# Refitting a Nanobody to MobA, One Change at a Time

How does a small protein grip a surface that is oily in one spot, rich in hydroxyls in the next, and dotted with charges of both signs? Each binder side chain has to suit its own neighbourhood. The target is MobA, the molybdenum cofactor guanylyltransferase, here from Neptuniibacter; the binder is a nanobody. Structures and binding effects alike are computed, scored from modelled interfaces and not measured in an experiment.

Target sequence: MSSTLALSEIRIAAVVLAGGQGLRMGNLDKGLVCFDGEPMISWTLKCLDPSIEKILINCNRNFDLYQDYGYELVQDELDDFQGPLAGIYAAMAKLDTKYTHLLVLPCDTPLIDQKLLERLVSAVSGDRLAIHVLQTNEQPQFLHAVIPMVYQHNLLQWLSGGERAVYKWYKSLPLKYVEVPAVFNKTLKNINAKDDLA

Starting nanobody: QVQLQESGGGLVQPGGSLRLSCAASGSISSIKYMGWYRQAPGKQREPVAISDFGGNAYYAEPVKGRFTISRDNAQNKVYLQMNSLKPEDTAVYYCWLELLRDGSVSWGQGTQVTVSS

Structure prediction before any mutation:
């Protein structure tokens, strides 16, 4: 008979999603498009707390360019899967079992604030089995989230069923929103189309 | 390939206790996760308490402090001690496991827990 009253430790890894097709930018690799003088992904990477022990970049092209950031790369491995959930699954499948949660970030919010990420991560201790998603003005930011690693297989089954919508998968599981003050609306701005690039 | 057998469900009054047990048999390699989900009528199945290979326990917020998971790796069993039960804990409780090597998942058939005055 084993004893399990020990409190679980939260061990968070991160993935930055750079595997999209960039369709609204003419199929450009969005993570490498420059914003304010540097590739967009570099701003997101700078925002990550140096104490995060494992950072993955999910990409499906330009591996030599992404490799230069010094983080482990992961590509989508399931032929039939597309969209952000495929990249999230690839990251989960790559990670060591010691990690309990995965911080997910897109590459196209270069104005992201480290304090927002800290707020998101700190919320996890309140409900370690919930997916936590940043939200501002009641608008969820589904790709700024912390996902329990225990759902890796659940995600595989979801993707095998043909669904790709991130919000639908999240809503099938315990889901909590981390509301942030409206003053942070501009820090969550996506850079994805004409107006945002100039 | 893996069969899960739950026991210990039943009818209990609010404030009462129950202890669920689950035994895994069949082609079992190392178990990555083993634990309990529940499904109330008209609701989605939700995680309740999960034990991982390293001995960590994860609890859903509504049960934290009231439920305790324990795991017997030598016998491939998991237990859920449910104290201070509330009517909202009424659900079918499912044993669940995931194997370490291939990630395969198995579900039990479920055991009914009813908390009613």
């Amino acid at each position: 008979m084993s004893s399990t009253l020990a409190l679980s430790e939260i061990r968070i890894a991160a993935v930055v999603l750079a595997g999209g097709q960039g369709l609204r930018m003419g199929n450009l690799d969005k993570g490498l498009v420059c914003f304010d003088g540097e590739p967009m992904i570099s701003w997101t990477l700078k925002c990550l707390d140096p104490s995060i022990e494992k950072i993955l970049i999910n990409c499906n092209r330009n591996f030599d360019l992404y490799q230069d950031y010094g983080y482990e790369l992961v590509q989508d491995e399931l032929d039939d899967f597309q969209g952000p959930l495929a990249g999230i699954y690839a990251a989960m499948a790559k990670l060591d079992t010691k990690y309990t949660h995965l911080l997910v970030l897109p590459c196209d919010t270069p104005l992201i604030d480290q304090k927002l990420l800290e707020r998101l991560v700190s919320a996890v201790s309140g409900d370690r089995l919930a997916i936590h998603v940043l939200q501002t003005n009641e608008q969820p930011q589904f790709l700024h989230a912390v996902i329990p690693m225990v759902y890796q297989h659940n995600l595989l089954q979801w993707l095998s069923g043909g669904e790709r919508a991130v919000y639908k998968w999240y809503k099938s599981l315990p889901l909590k929103y981390v509301e942030v003050p409206a003053v942070f609306n501009k820090t969550l701005k996506n850079i994805n189309a004409k107006d945002d690039l100039a | 390939q893996v069969q899960l057998q739950e026991s210990g469900g039943g009818l209990v009054q609010p404030g009462g206790s129950l202890r669920l047990s689950c035994a895994a048999s069949g082609s079992i390699s190392s178990i990555k996760y083993m634990g309990w989900y529940r499904q109330a009528p008209g609701k989605q199945r939700e995680p309740v308490a999960i034990s991982d290979f390293g001995g960590n326990a994860y609890y859903a917020e509504p049960v934290k402090g009231r439920f305790t998971i324990s795991r017997d790796n030598a016998q491939n069993k998991v237990y859920l001690q449910m104290n201070s039960l509330k009517p909202e804990d009424t659900a079918v409780y499912y044993c669940w496991l995931e194997l370490l090597r291939d990630g395969s998942v198995s579900w039990g058939q479920g055991t009914q827990v009813t908390v009613s005055s």

Numbering runs sequentially along each chain, not by an antibody scheme. On the target, V150, L129 and P174 offer nonpolar surface, T97 and T100 offer hydroxyls, H101 and H153 offer rings, and E9, D127 and R128 carry charge. In the starting nanobody, Y33, I50 and W96 pack on V150, P47 covers L129, Y151 and P174, and K32 hydrogen-bonds to Q152. This is the first working design.

## G54E

Q: G54, in CDR2, has no steady contact with the target. What does a glutamate do here?

A: The mutant comes out level with the working design, which stays as it is. E54 only grazes the target's K98, while the binder's Y79 now packs on S2. A charge that finds no firm partner probably adds little.

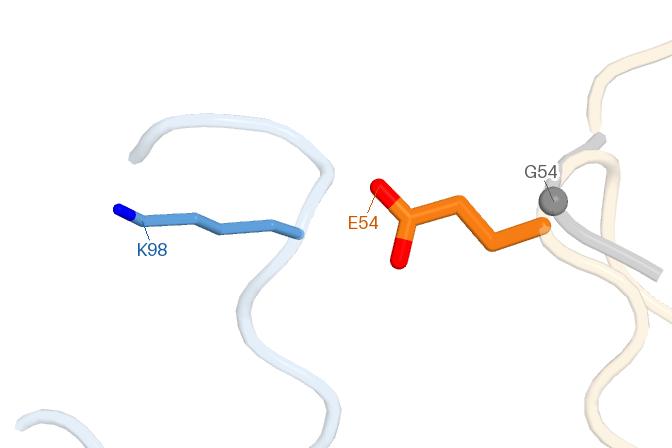
Close-up of G54E with the target's K98; the old side chain is gray, the new one orange and the target blue. Only one of the repeated predictions is pictured each time, with dashes for its possible hydrogen bonds; the discussion ignores those that don't recur across predictions.

## E98Q

Q: E98, in CDR3, lightly touches the target's H153. What follows if glutamine, nearly the same size but uncharged, takes its place?

A: Predicted affinity is lower, and the change is dropped. The model gives no reliable placement for this mutant, so its contacts cannot be read. Since size hardly changes, the lost negative charge is the likely cause.

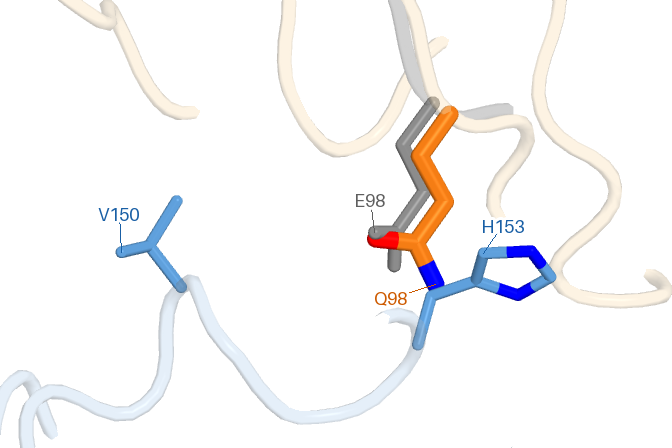
Close-up of E98Q with the target's V150 and H153.

## D52L

Q: D52, in CDR2, makes no steady contact with the target. How does the nonpolar side chain of leucine fare there?

A: The mutant comes out ahead in the prediction, and L52 joins the working design. L52 packs on T100. Nearby, Y58 now hydrogen-bonds to T100 and to the backbone of E9, and packs on H101; K64 loses its bond to the backbone of S125, and W96 its packing on V150. Trading an unpartnered charge for a nonpolar contact plausibly helps, though the shifts around it may share the credit.

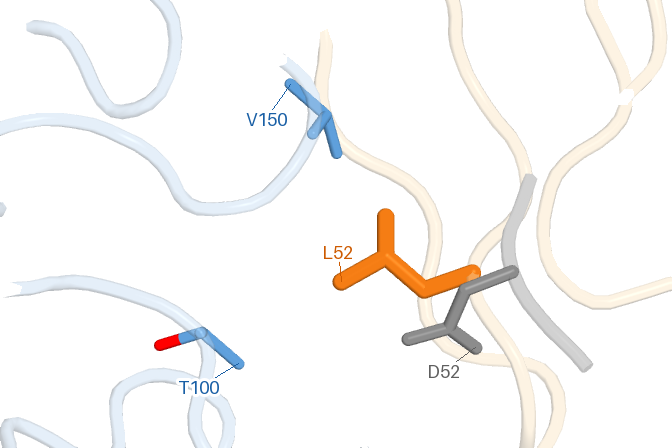
Close-up of D52L with the target's T100 and V150.

## V105E

Q: V105, in CDR3, packs on the target's H153. Can a longer, charged glutamate stand in?

A: Predicted affinity is far lower, so V105 stays. No trustworthy pose emerges. Glutamate is both bulkier than valine and charged, and either could spoil a small nonpolar contact.

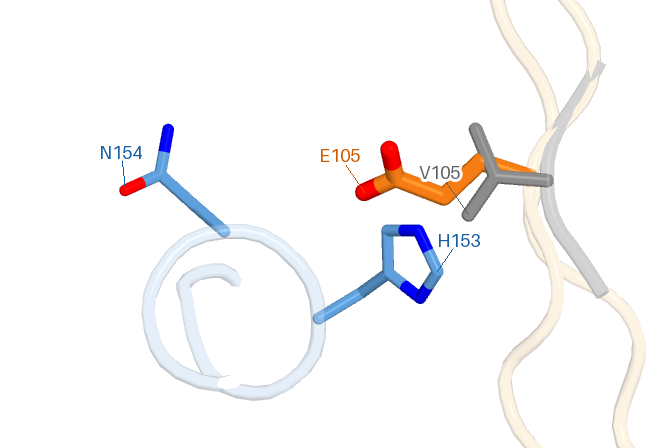
Close-up of V105E, laid onto the earlier design's pose, with the target's H153 and N154.

## G54L

Q: Back at G54, still without a steady contact, what does leucine do?

A: This mutant falls far behind in the prediction and is set aside. Its position on the target is not resolved with any confidence, so contacts don't explain the drop. One possibility is that an oily side chain is left without a partner, a problem the water-friendly glutamate would not share.

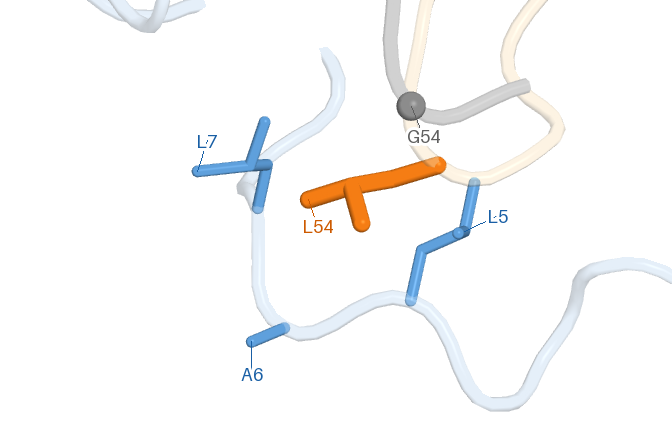
Close-up of G54L, laid onto the earlier design's pose, with the target's L5, A6 and L7.

## K32V

Q: K32, in CDR1, packs on the target's T97 and hydrogen-bonds to Q152. What happens with valine, which is short and nonpolar?

A: It comes out far behind, and K32 is kept. The mutant's pose is too uncertain to interpret. Valine cannot make a side-chain hydrogen bond, so the link to Q152 is presumably lost.

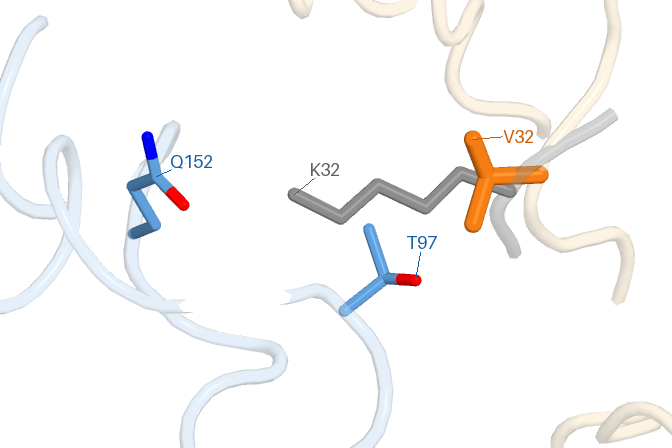
Close-up of K32V, laid onto the earlier design's pose, with the target's T97 and Q152.

## V105Y

Q: V105 still packs on H153. Does tyrosine, with a large ring and a hydroxyl, suit the spot?

A: Predicted affinity is much lower, and the working design is unchanged. Yet Y105 still packs on H153 and gains hydrogen bonds to H153 and Q157. The listed contacts therefore don't explain the loss; the cost of fitting a much larger side chain is a reasonable guess.

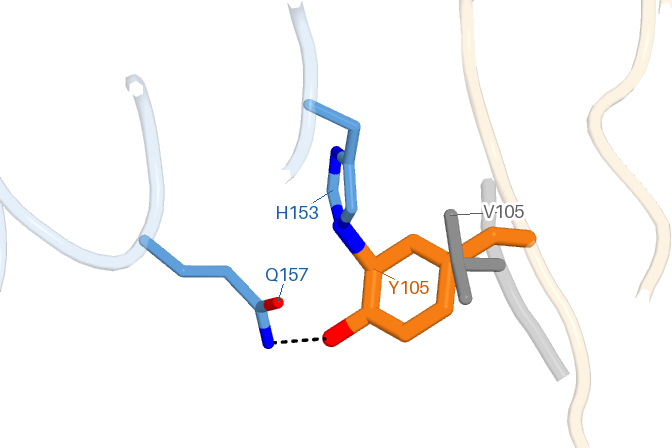
Close-up of V105Y with the target's H153 and Q157.

## N56W

Q: N56, in CDR2, just brushes the target's E9. What if it becomes tryptophan, the largest side chain?

A: The mutant lands far behind in the prediction, so N56 remains. The model cannot settle how it would sit. Sheer bulk is the likeliest obstacle.

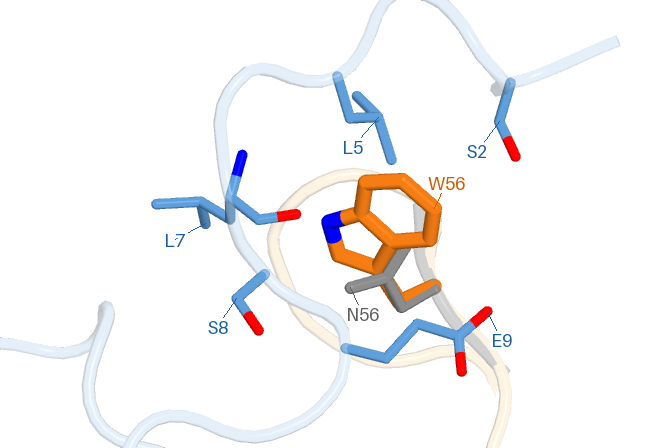
Close-up of N56W, laid onto the earlier design's pose, with the target's S2, L5, L7, S8 and E9.

## G55A

Q: G55, in CDR2, has no steady target contact. Does adding a single methyl group, as alanine, matter?

A: Predicted affinity drops by a large margin, and glycine is retained. No dependable pose is found. Glycine can take backbone shapes that other residues avoid, and this loop may rely on one.

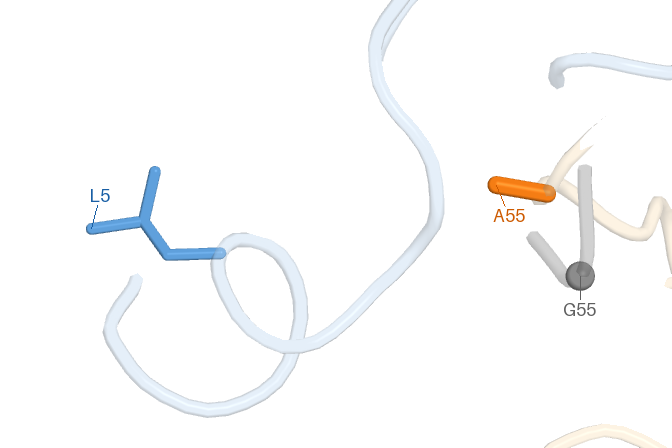
Close-up of G55A with the target's L5.

## G55W

Q: At the same G55, what does a large aromatic side chain do?

A: Again the mutant is far behind, and G55 stays. Its placement is unresolved too. The loss of glycine's flexibility could account for this result as well, with tryptophan's size as a further burden.

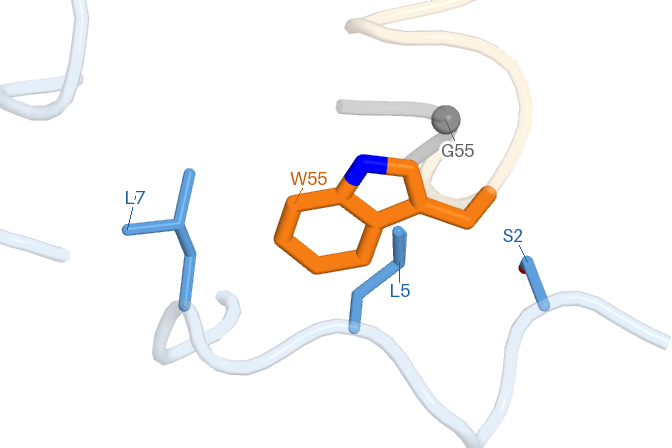
Close-up of G55W, laid onto the earlier design's pose, with the target's S2, L5 and L7.

## G103N

Q: G103, in CDR3, lightly touches H153 in the working design. What does asparagine bring?

A: It comes out ahead in the prediction, and N103 is carried forward beside L52. The backbone of N103 hydrogen-bonds to H153. Because the backbone makes this bond, the gain may come from a less flexible loop and not from the new side chain's own chemistry.

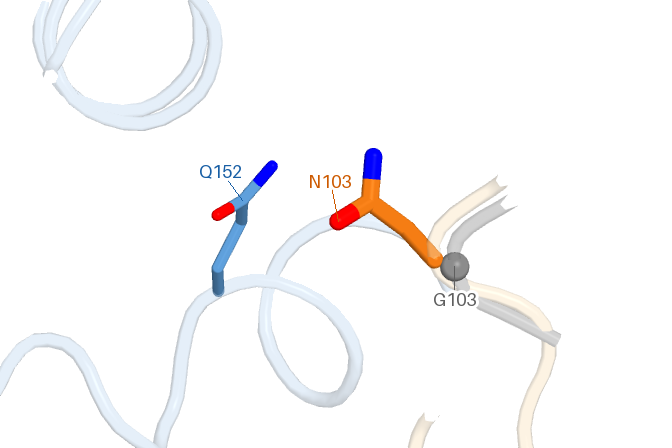
Close-up of G103N with the target's Q152.

## E98Q, with L52 and N103 in place

Q: E98 still lightly touches H153. How does the glutamine change fare on this newer background?

A: Predicted affinity is far lower, and E98 is kept. As before, no reliable pose appears. Loss of the negative charge remains the simplest explanation.

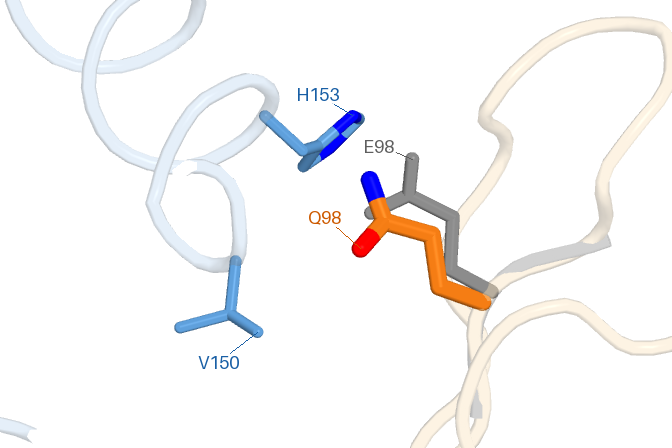
Close-up of E98Q, laid onto the earlier design's pose, with the target's V150 and H153.

## N103S

Q: N103 holds H153 through its backbone. Can the smaller serine do the same job?

A: The two are about equal in the prediction, so N103 stays. S103 keeps the backbone hydrogen bond to H153. That fits the idea that the side chain's identity matters little here.

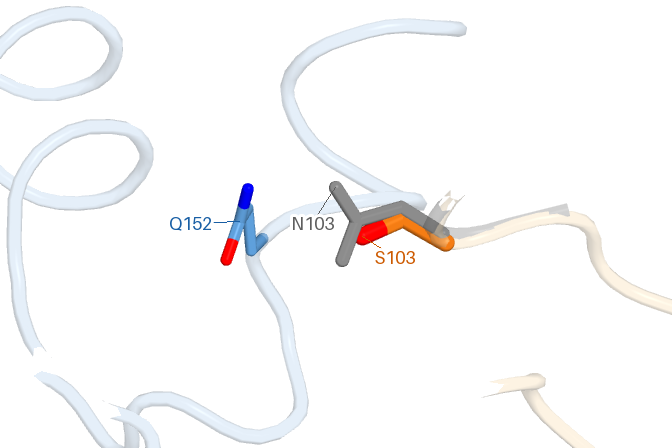
Close-up of N103S with the target's Q152.

## K32M

Q: K32 packs on T97 and hydrogen-bonds to Q152. Methionine is also long and flexible, but uncharged; is length enough?

A: The mutant is far behind in the prediction, and K32 holds its place. The pose is again unclear. Length alone does not seem to replace lysine's charged, hydrogen-bonding end.

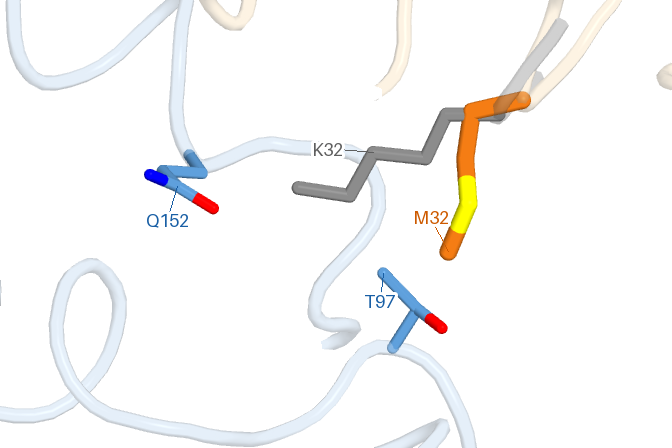
Close-up of K32M, laid onto the earlier design's pose, with the target's T97 and Q152.

## L100A

Q: L100, in CDR3, packs on the target's T97. What if it is cut back to alanine?

A: Predicted affinity falls steeply, and L100 is retained. The model offers no firm pose. Alanine has much less nonpolar surface to offer T97, which probably contributes.

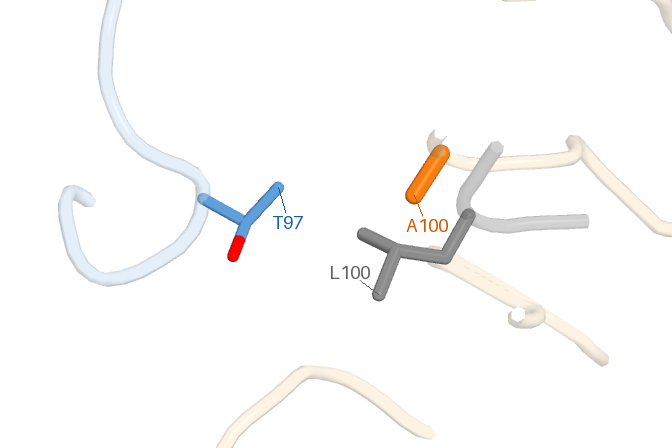
Close-up of L100A with the target's T97.

## K32T

Q: At K32, with its contacts to T97 and Q152, can threonine's short, polar side chain serve?

A: It comes out far behind, so the working design keeps K32. This mutant also lacks a confident placement. Threonine can hydrogen-bond but has neither lysine's reach nor its positive charge.

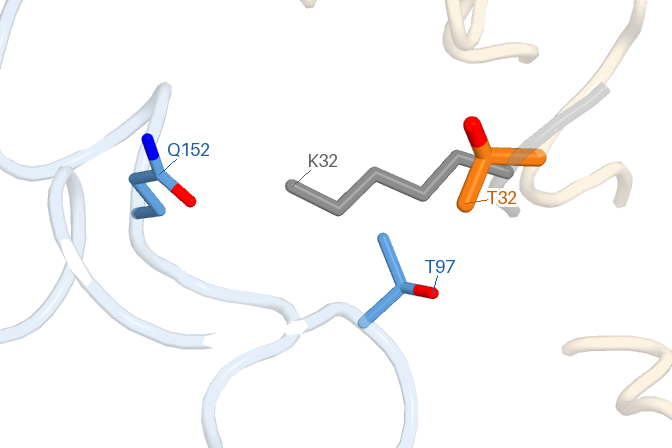
Close-up of K32T, laid onto the earlier design's pose, with the target's T97 and Q152.

## Y58L

Q: Y58, in CDR2, hydrogen-bonds to the backbone of E9 and packs on T100, H101, R128 and L129. What does leucine, with no ring or hydroxyl, do?

A: The mutant comes out ahead in the prediction, and L58 joins L52 and N103. L58 keeps H101, R128 and L129 but gives up T100 and the bond to E9. N56 now hydrogen-bonds to the backbone of E9, F53 packs on T97, and E61 makes a backbone hydrogen bond to D127 while losing its salt bridge with K176. The smaller side chain may let its neighbours settle closer.

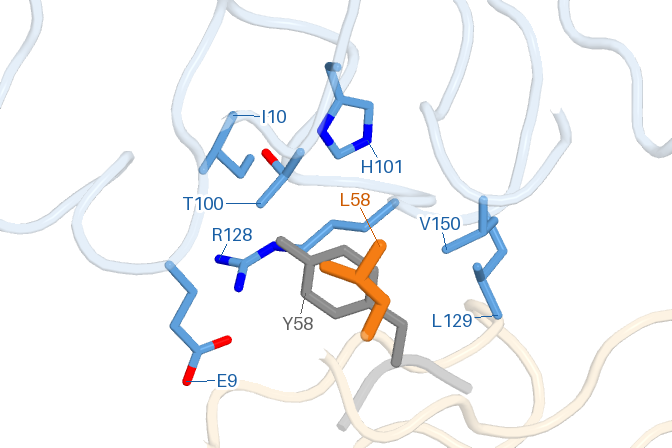
Close-up of Y58L with the target's E9, I10, T100, H101, R128, L129 and V150.

## L58F

Q: L58 packs on H101, R128 and L129. What changes if an aromatic ring returns, without the hydroxyl?

A: Predicted affinity is about the same, and L58 stays. F58 keeps those contacts and adds T100. L100 gains packing on T97 while F53 loses it, and E61 loses its backbone bond to D127. Gains and losses seem to offset each other.

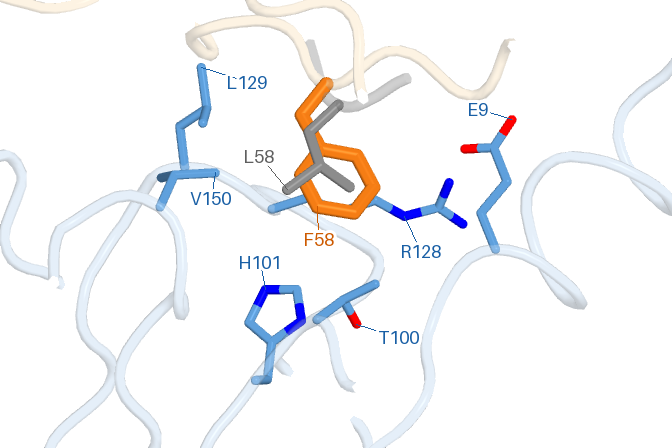
Close-up of L58F with the target's E9, T100, H101, R128, L129 and V150.

## The final design

The best design carries D52L/Y58L/G103N, and its predicted affinity is far higher than the starting nanobody's.

Final nanobody: QVQLQESGGGLVQPGGSLRLSCAASGSISSIKYMGWYRQAPGKQREPVAISLFGGNALYAEPVKGRFTISRDNAQNKVYLQMNSLKPEDTAVYYCWLELLRDNSVSWGQGTQVTVSS

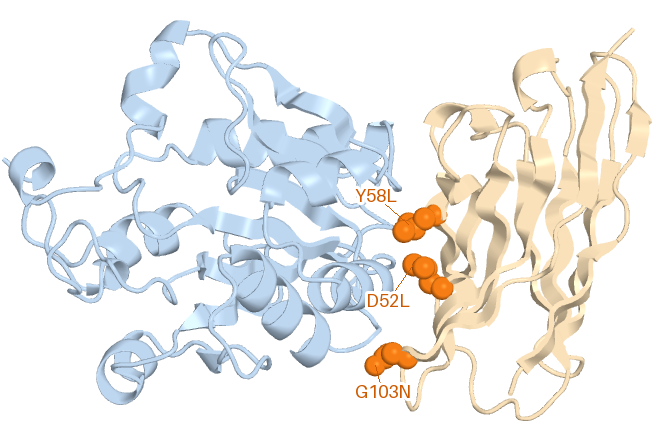
The whole final complex, with the target pale blue, the binder pale orange and the side chains that differ from the start shown as orange spheres.

## What this target wants from a binder

The predictions favor a lysine at position 32, facing T97 and Q152: valine, methionine and threonine all fall far behind. Around T100, H101 and L129 they favor nonpolar side chains. Leucine beats aspartate at 52, and at 58 leucine beats tyrosine while phenylalanine matches it, though neighbouring contacts shift each time.

Facing H153, they favor a compact valine at 105, a glutamate at 98, and asparagine or serine over glycine at 103, where the backbone makes the bond. L100 should keep its bulk.

In the CDR2 loop, G55 is best left alone, N56 should not become tryptophan, and G54 tolerates glutamate, at least in the starting design, but not leucine in the later one. Y33 and I50 on V150, and P47 on L129, Y151 and P174, complete the modelled interface, but no change tests them.

What to avoid, then, is bulk in tight places, loss of charge at K32 or E98, and trust in contact counts alone: Y105 gains hydrogen bonds and still falls far behind.